The target is a translation elongation factor-like protein.

Target sequence: MSEEIIGVVKTYFSKVGVAALEVTHGKISLGNTLKIKGHTTHFEMTVGSMQKDKQAILEAEIGDVIGIKVPERVRENDTVIKVTP

Starting antibody Fv, numbered sequentially along each chain: VH: EVQLQQSGGELAKPGASVKMSCKSSGYDFILHEMHWAKQAAGAGLEWIGYIAEFLDEIAYNAAFKGKATLAADKSSSTAYMAAAALTSEDSAVYYCARVYDSALEYWGQGTTLTVSS VL: DVLMTQAPLTLPVSLGDQASISCRSSQALLNSDGDTLLEWYLQKPGQSPALLIYKVSNRASGVPDRFSGSGSGTDFTLKISRVEAEDLGVYYCFQNLYEPLTFGGGTKLEIK

Folding the sequences together gives this model.
């Protein structure tokens, strides 16, 4: 198991359960496992879908700001970690 | 620092349309909801709706459907509210307000619309 | 629509008094995260509304600790421990859970 910090939470849209994430390192692809951690935040999730510029995408790269549905509330500046087996 | 600068006051005749603006700075415009509210003279606040550019989502209070149209231009970081088929009942101050952590933390200074009777 | 009912409509005070403003919602405002989305705003004369309290009891940045919010279910209260001149204006409660989002009718805090 390896963990790589790949991004940061920019905002959370509570009414629809969507986080806006910025990719700061590496890449995120559909099916990846993410861990989101902050002072009040700690959970894992599987990336089921991603959006960039209102379009579905398969992979997000450094500099992208993407929308992802999250199972729990996240907060601005929470750390996004990619977990690989 | 977050700032919301609204367009200047408007005088309109009944039946006309108006388009007012809310220019934002100090934050990434597309990442936050922009809400609009109406306050008629001597009255309280009434929520009009919001636009969430990042989500491609707009919601309206049913009382304002057909009256108000919300839009955004991300290249200029400006949100717009248009009002059509104006009557004297549309005379009010209109505010834009930005959500932070689910609350309306930042407000514009208001745009006064006066519709002649 | 969720009805937000404030009392009193006008609250005359002397400077230094404690003030208490009531807000009642027609239904509970609890979301799936366990937060109650009840907010308080102050509109000072000639100004835009400003956020005071969010999620019932959390003070917004820069809001003095003489302001406190409380409540649960459908009954909420804003208290000001020692009214100062800068606190005068109209107070609105606001529910931020059910569309259309709705304000209370306002409570005008004014000098006796």
């Amino acid at each position: 198991m390896s963990e790589e910090i790949i991004g940061v939470v920019k905002t959370y849209f509570s009414k629809v359960g969507v986080a806006a994430l910025e990719v700061t390192h590496g890449k995120i692809s559909l099916g990846n496992t993410l861990k989101i951690k902050g002072h009040t935040t700690h959970f894992e999730m599987t990336v089921g879908s991603m959006q960039k510029d209102k379009q579905a995408i398969l992979e997000a790269e450094i500099g992208d700001v993407i929308g992802i549905k999250v199972p729990e509330r996240v907060r601005e500046n929470d750390t996004v970690i990619k977990v690989t087996p | 620092e977050v700032q919301l600068q609204q367009s200047g006051g408007e005088l309109a005749k009944p039946g006309a349309s108006v388009k007012m603006s809310c220019k934002s700075s100090g934050y990434d415009f597309i990442l936050h909801e922009m809400h609009w509210a109406k306050q008629a003279a001597g009255a309280g606040l009434e929520w009009i709706g919001y636009i969430a550019e990042f989500l491609d989502e707009i919601a309206y209070n049913a009382a304002f459907k057909g009256k108000a149209t919300l839009a955004a231009d991300k290249s200029s970081s400006t949100a717009y509210m248009a009002a059509a088929a104006l009557t004297s009942e549309d005379s009010a101050v209109y505010y834009c307000a930005r959500v932070y952590d689910s609350a309306l933390e930042y407000w514009g200074q208001g745009t006064t619309l006066t519709v002649s009777s | 629509d969720v009805l937000m009912t404030q009392a009193p409509l006008t609250l005359p005070v002397s400077l230094g008094d404690q003030a208490s403003i009531s807000c009642r919602s027609s239904q509970a405002l609890l979301n799936s995260d366990g937060d109650t989305l009840l907010e308080w705003y102050l509109q000072k004369p000639g100004q835009s509304p400003a956020l005071l309290i969010y999620k019932v009891s959390n003070r917004a940045s820069g809001v003095p600790d003489r302001f406190s919010g409380s409540g649960s279910g459908t009954d909420f209260t804003l208290k000001i421990s020692r009214v100062e001149a800068e606190d005068l204006g109209v107070y609105y409660c606001f529910q931020n859970l059910y569309e259309p989002l709705t304000f209370g009718g306002g409570t005008k805090l004014e000098i006796k």

All structures and binding effects here are computed, and would need experiments to confirm them.

The first variant combines heavy-chain L31F+Y50F+D101L with light-chain D33E. In the starting design, our initial reference, heavy-chain L31 rests against target K10, Y50 grazes target K15, and D101 forms a salt bridge with target R73. Light-chain D33 brushes target Y12 and R73. Put simply, these mutations are predicted to make the binder stick less tightly. The complex cannot be modelled reliably, and no single mutation can be blamed.

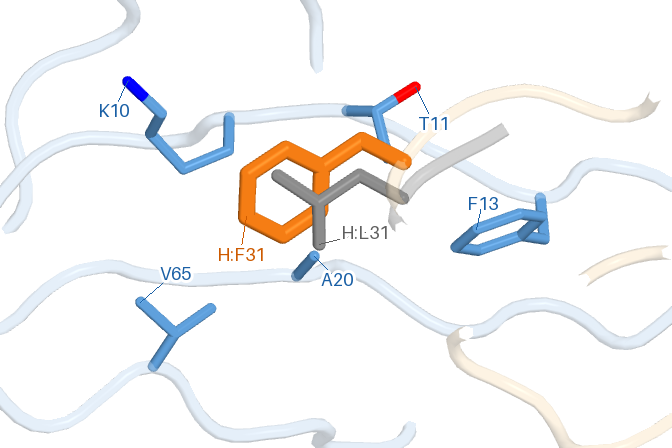
Heavy-chain L31F, with the old side chain in gray, the new one in orange, and target K10, T11, F13, A20 and V65 in blue. The close-ups each come from a single predicted structure, whose polar contacts are dashed; the text goes by what most predictions agree on, which may be fewer bonds.

Heavy-chain E105D shortens an acidic CDR-H3 residue that has no lasting contact with the target. As a variant of the reference, it is a stronger predicted binder and is carried forward. D105 makes no stable contact either, but heavy-chain Y100 gains a hydrogen bond to target E76, and light-chain D33 gains a salt bridge with target R73. The effect may be indirect, through the way neighboring loops settle.

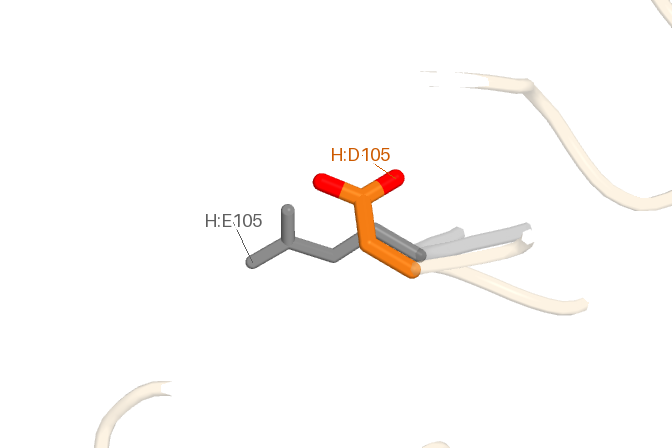
Heavy-chain E105D, with no target residue near enough to draw.

Light-chain D33N removes the charge from a CDR-L1 residue that hydrogen-bonds to target Y12 and lies against target R73 in a salt bridge. The binder bearing it is predicted to underperform the reference. N33 only skims both partners. Asparagine is about the size of aspartate, so the missing carboxylate is the likely cause.

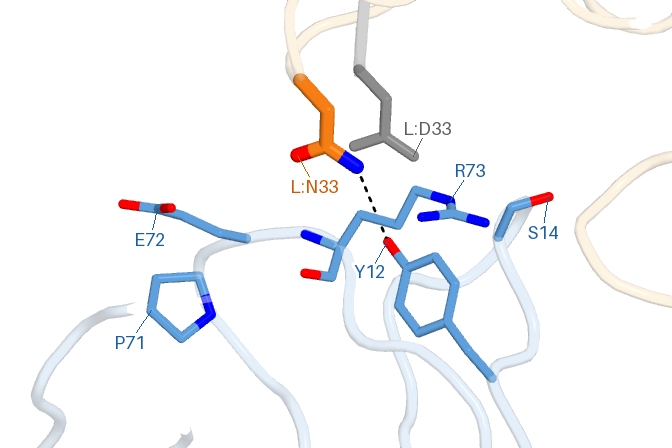
Light-chain D33N beside target Y12, S14, E72 and R73.

Heavy-chain L55F enlarges a CDR-H2 residue nestled against target F13, V16 and V18. The expectation is that it weakens binding. F55 keeps those partners and reaches target Q51, while light-chain N96 gains a backbone hydrogen bond to target K15. These contacts do not explain the decline, though the rigid ring may fit less comfortably than leucine.

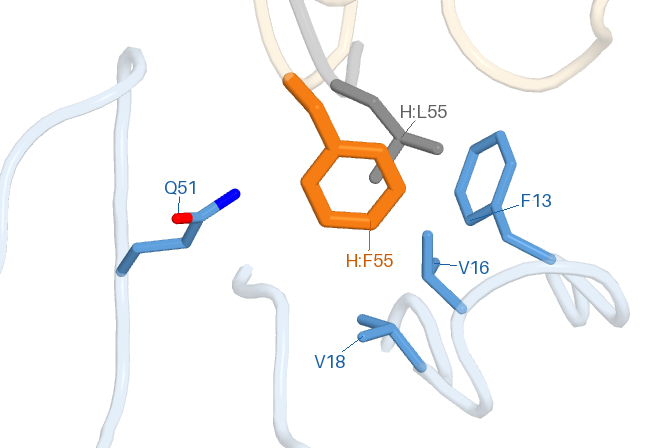
Heavy-chain L55F among target F13, V16, V18 and Q51.

Heavy-chain L31Q puts a polar amide in CDR-H1, where leucine leans on target K10 and T11. Carrying it, the binder is greatly impaired in predicted binding, and its placement on the target becomes uncertain. Leucine probably suits the nonpolar portions of those lysine and threonine side chains better than glutamine does.

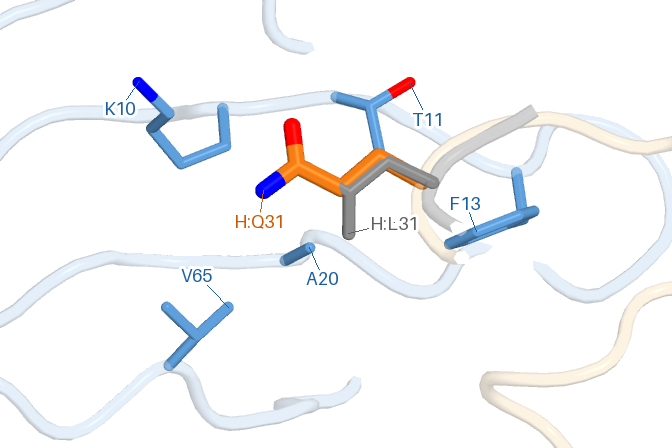
Heavy-chain L31Q near target K10, T11 and F13.

Light-chain D33H replaces the aspartate that engages target Y12 and R73 with an imidazole ring. With this mutation, the modelled binder ends up binding worse. H33 keeps the hydrogen bond to target Y12, lies against target E72 and R73, and hydrogen-bonds to the latter's backbone. These contacts apparently cannot replace a negative charge beside the arginine.

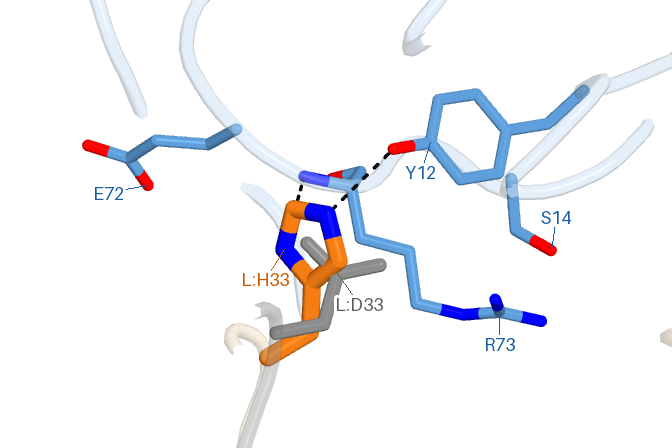
Light-chain D33H with target Y12, S14, E72 and R73.

Heavy-chain E33Y changes a CDR-H1 glutamate in glancing contact with target F13 and K15. Put simply, the binder is expected to stick about as tightly as before, and the reference stays. Y33 presses against both residues and hydrogen-bonds to the backbone of target K15. Heavy-chain A52 also meets target F13, and light-chain N96 gains a backbone hydrogen bond to target K15. However, heavy-chain L31 loses target K10, heavy-chain L55 loses target V16, and light-chain D33 loses its salt bridge. The gains and losses plausibly cancel.

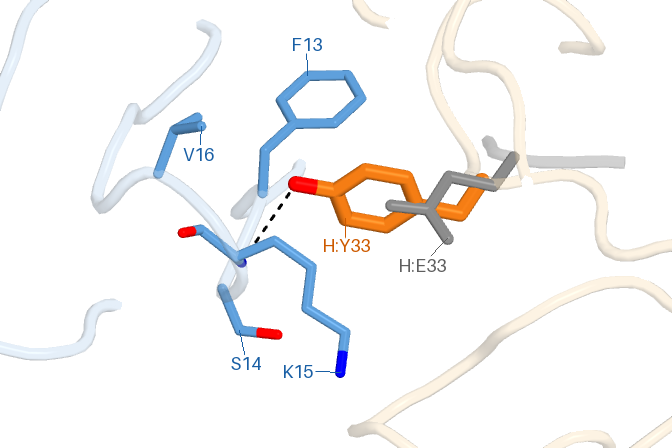
Heavy-chain E33Y beside target F13, S14, K15 and V16.

Heavy-chain D101I puts a branched hydrocarbon in place of the CDR-H3 aspartate that pairs with target R73. As a variant of the reference, it is a weaker predicted binder. I101 hardly reaches the arginine. Light-chain K55 no longer sits near the like-charged target R75, but that relief seems too small to repay the lost salt bridge.

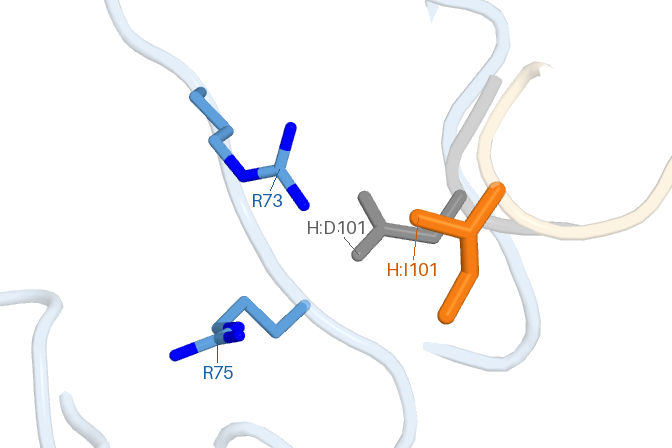
Heavy-chain D101I near target R73 and R75.

The next variant joins heavy-chain E53Q+F54Y with light-chain D33F+K55Y. Heavy-chain E53 forms a salt bridge with target K54, and heavy-chain F54 covers a hydrophobic patch of target F13, A20, V65, I66 and G67. Light-chain D33 holds target Y12 and R73, while light-chain K55 sits near target R73 and R75. The binder bearing these mutations is predicted to fall far short of the reference, and no dependable binding geometry emerges. Removing salt-bridging charges and bringing a hydroxyl onto a nonpolar patch could both hurt, but their effects cannot be separated.

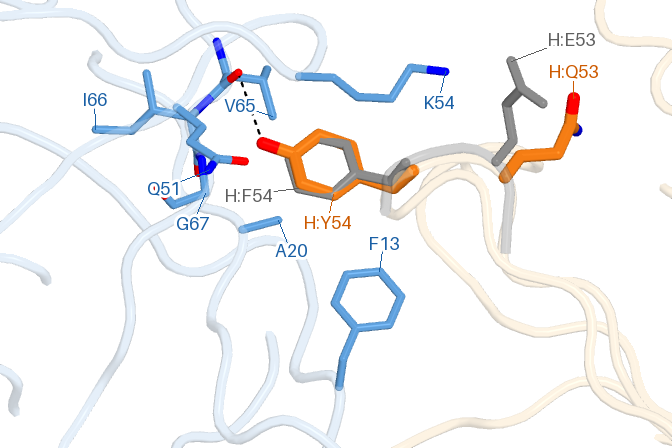
Heavy-chain E53Q+F54Y with target F13, A20, K54, V65, I66 and G67.

Heavy-chain E33P substitutes proline for the glutamate that grazes target F13 and K15. The expectation is that it strengthens binding, and it joins the reference. P33 sits against target F13. Elsewhere, heavy-chain Y100 settles against target E76, light-chain D33 settles against target Y12, and light-chain D35 gains a salt bridge with target R73. Tyrosine also reached target F13, but the compact proline may do so with less disturbance to its neighbors.

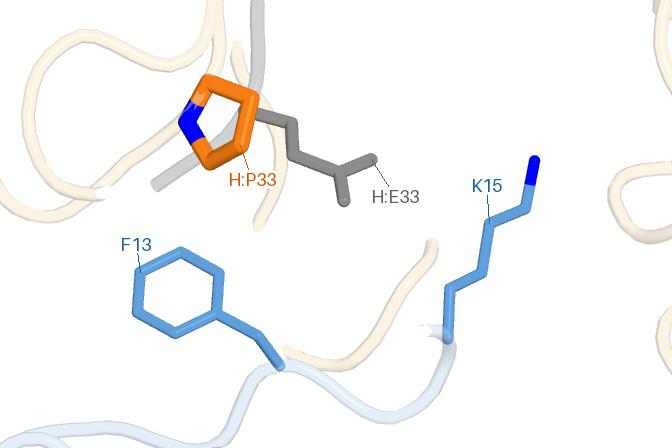
Heavy-chain E33P beside target F13 and K15.

Light-chain E99I replaces a CDR-L3 glutamate that forms a salt bridge with target K15. Carrying it, the binder is severely impaired in computed binding. The resulting structure is too uncertain for its contacts to be read, but the target lysine probably needs its acidic partner.

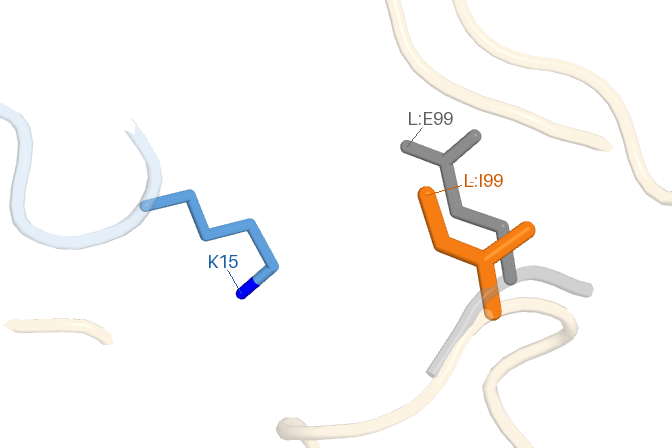
Light-chain E99I next to target K15.

Light-chain D33N is now tried in the proline-containing reference, where the aspartate hydrogen-bonds to target Y12 and rests against target Y12 and R73. With this mutation, the modelled binder ends up binding far worse. N33 makes only faint contact with target Y12, S14 and R73, suggesting again that a neutral amide cannot hold this loop against the target.

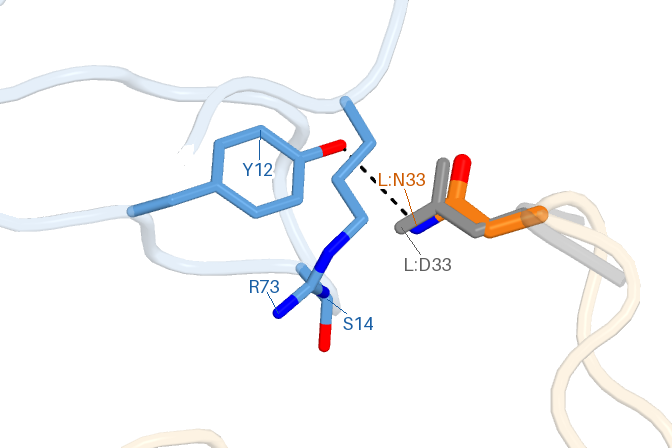
Light-chain D33N with target Y12, S14 and R73.

Light-chain D35L removes another CDR-L1 aspartate, this one salt-bridged to target R73. Put simply, it is predicted to make the binder stick less tightly. L35 lies along the arginine, and light-chain D33 loses its close fit against target Y12. In this setting, nonpolar contact seems a poor exchange for the charge pair.

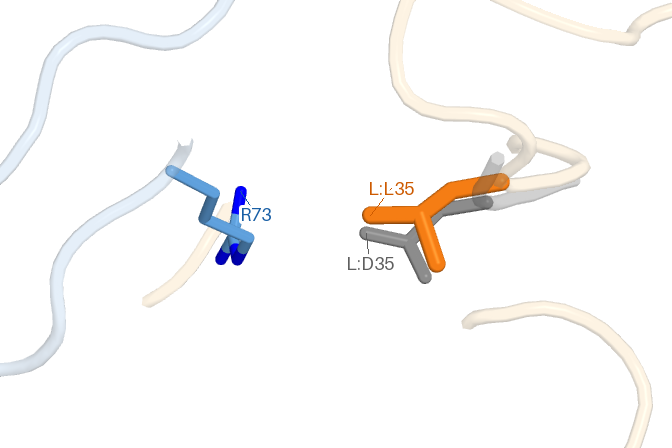
Light-chain D35L beside target R73.

Heavy-chain E57D+S102D is next combined with light-chain D35L+Y98H. Of the original residues, only light-chain D35 has a persistent contact, its salt bridge with target R73. As a variant of the reference, the combination is a stronger predicted binder, and all four mutations are kept. Heavy-chain D102, in CDR-H3, hydrogen-bonds to target S14 and forms a salt bridge with target R73, while light-chain L35 flanks that arginine. Heavy-chain D57 and light-chain H98 make no stable contact, and light-chain D33 loses its hold on target Y12. Since light-chain D35L alone was unfavorable, the new heavy-chain salt bridge may replace the one it removes, although no variant isolates that contribution.

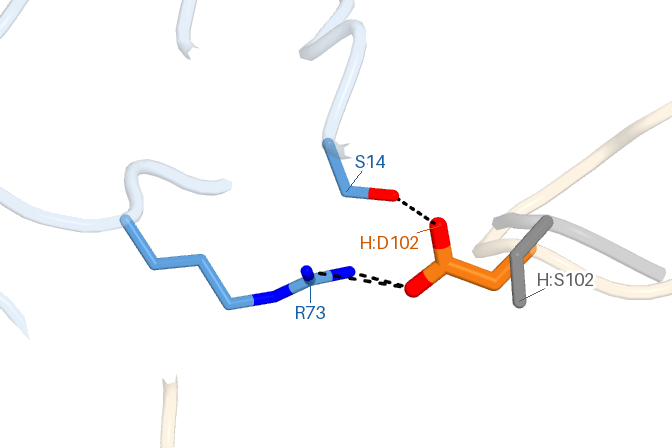
Heavy-chain S102D with target S14 and R73.

Heavy-chain I30A trims a CDR-H1 residue that does not consistently touch the target. The binder bearing it is predicted to outperform the reference and takes its place. A30 merely brushes target F13, but heavy-chain L31 gains a backbone hydrogen bond to target T11 and heavy-chain A52 meets target F13, while heavy-chain L55 loses target V16. The smaller side chain may let its loop sit closer to the target strand.

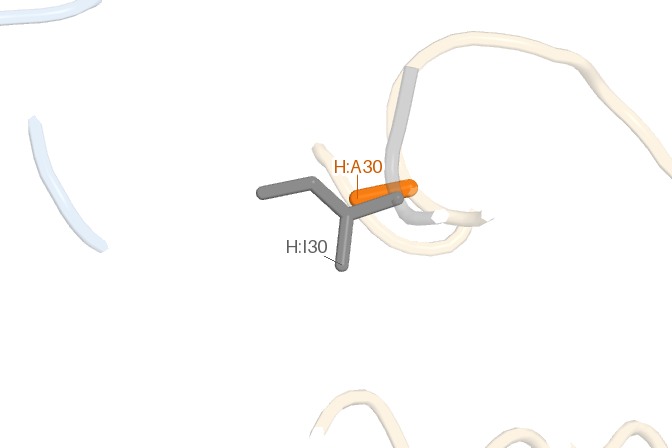
Heavy-chain I30A, with no target residue close enough to show.

Heavy-chain P33E+Y100H+D102S with light-chain L35D restores three starting residues and introduces a histidine. In the reference, heavy-chain P33 touches target F13, heavy-chain Y100 hydrogen-bonds to target E76, heavy-chain D102 engages target S14 and R73, and light-chain L35 flanks target R73. The expectation is that these mutations greatly weaken binding. Heavy-chain E33 and light-chain D35 form salt bridges with target K15 and R73, respectively, but heavy-chain H100 and S102 scarcely reach target E76 and S14. Heavy-chain A52 leaves target F13, light-chain N96 loses its backbone hydrogen bond to target K15, and light-chain K55 approaches the like-charged target R75. The new salt bridges apparently cannot offset these losses, and no one mutation can be singled out.

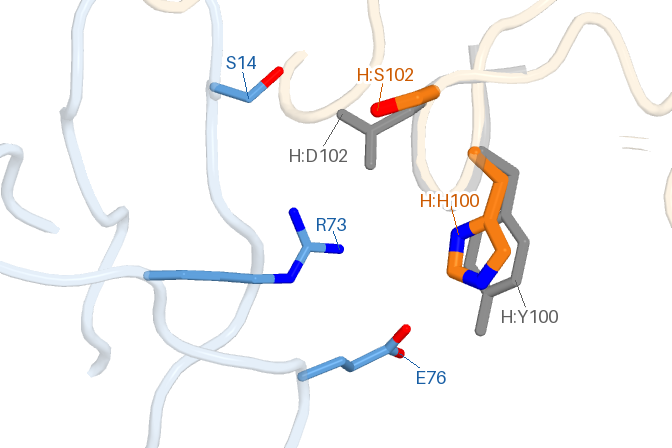
Heavy-chain Y100H+D102S near target S14, R73 and E76.

Light-chain D33N is tested in the current reference, where the aspartate lies against target R73 and forms a salt bridge with it. Carrying the mutation, the binder is impaired in predicted binding. N33 retains only a passing contact with target Y12. The charge seems to matter even with heavy-chain D102 available to the same arginine.

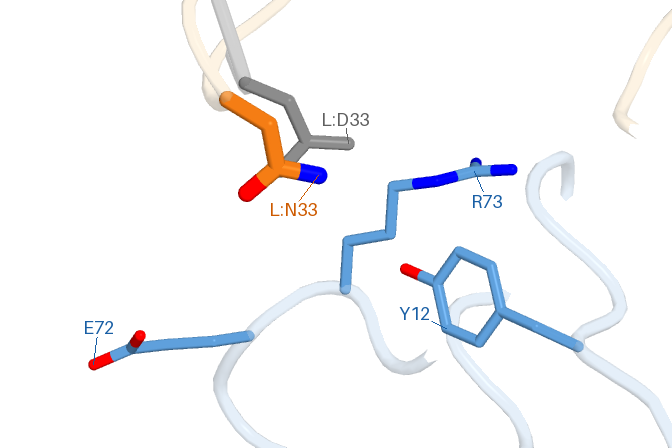
Light-chain D33N near target Y12, E72 and R73.

The best design carries heavy-chain I30A+E33P+E57D+S102D+E105D and light-chain D35L+Y98H. It is predicted to bind far better than the starting design, and its interface is modelled with confidence.

Final sequence: VH: EVQLQQSGGELAKPGASVKMSCKSSGYDFALHPMHWAKQAAGAGLEWIGYIAEFLDDIAYNAAFKGKATLAADKSSSTAYMAAAALTSEDSAVYYCARVYDDALDYWGQGTTLTVSS VL: DVLMTQAPLTLPVSLGDQASISCRSSQALLNSDGLTLLEWYLQKPGQSPALLIYKVSNRASGVPDRFSGSGSGTDFTLKISRVEAEDLGVYYCFQNLHEPLTFGGGTKLEIK

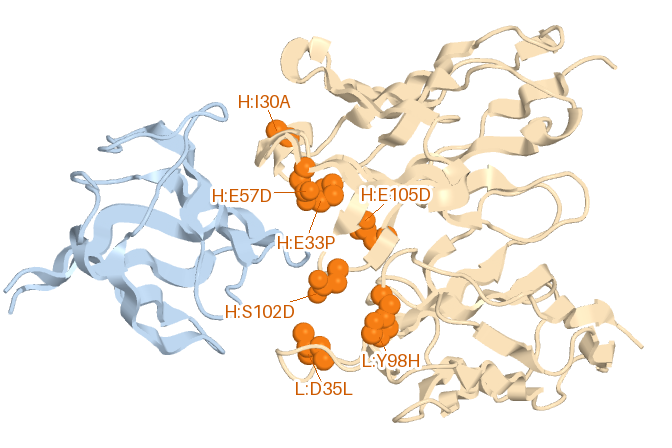
The whole final complex, with the target in pale blue, the binder in pale orange, and side chains that differ from the start as orange spheres.

The predictions favor a binder that covers the hydrophobic patch around target F13 with well-fitting nonpolar side chains: heavy-chain F54 and L55, supported by the compact P33 and A52. Nearby, they favor heavy-chain L31 against target T11, with a small residue at heavy-chain position 30.

They also favor acidic partners for the target's basic residues. Heavy-chain E53 and D56 meet target K54, and heavy-chain D102 and light-chain D33 meet target R73, with light-chain L35 alongside. Target K15 is held by heavy-chain Y50 and light-chain N96, and light-chain E99 appears worth keeping, although its salt bridge is not among the final contacts. Heavy-chain Y100 supplies a hydrogen bond to target E76, perhaps helped indirectly by heavy-chain D105.

The predictions disfavor glutamine at heavy-chain position 31, phenylalanine at heavy-chain position 55, isoleucine in place of heavy-chain D101 or light-chain E99, and, most consistently, the loss of negative charge at light-chain position 33.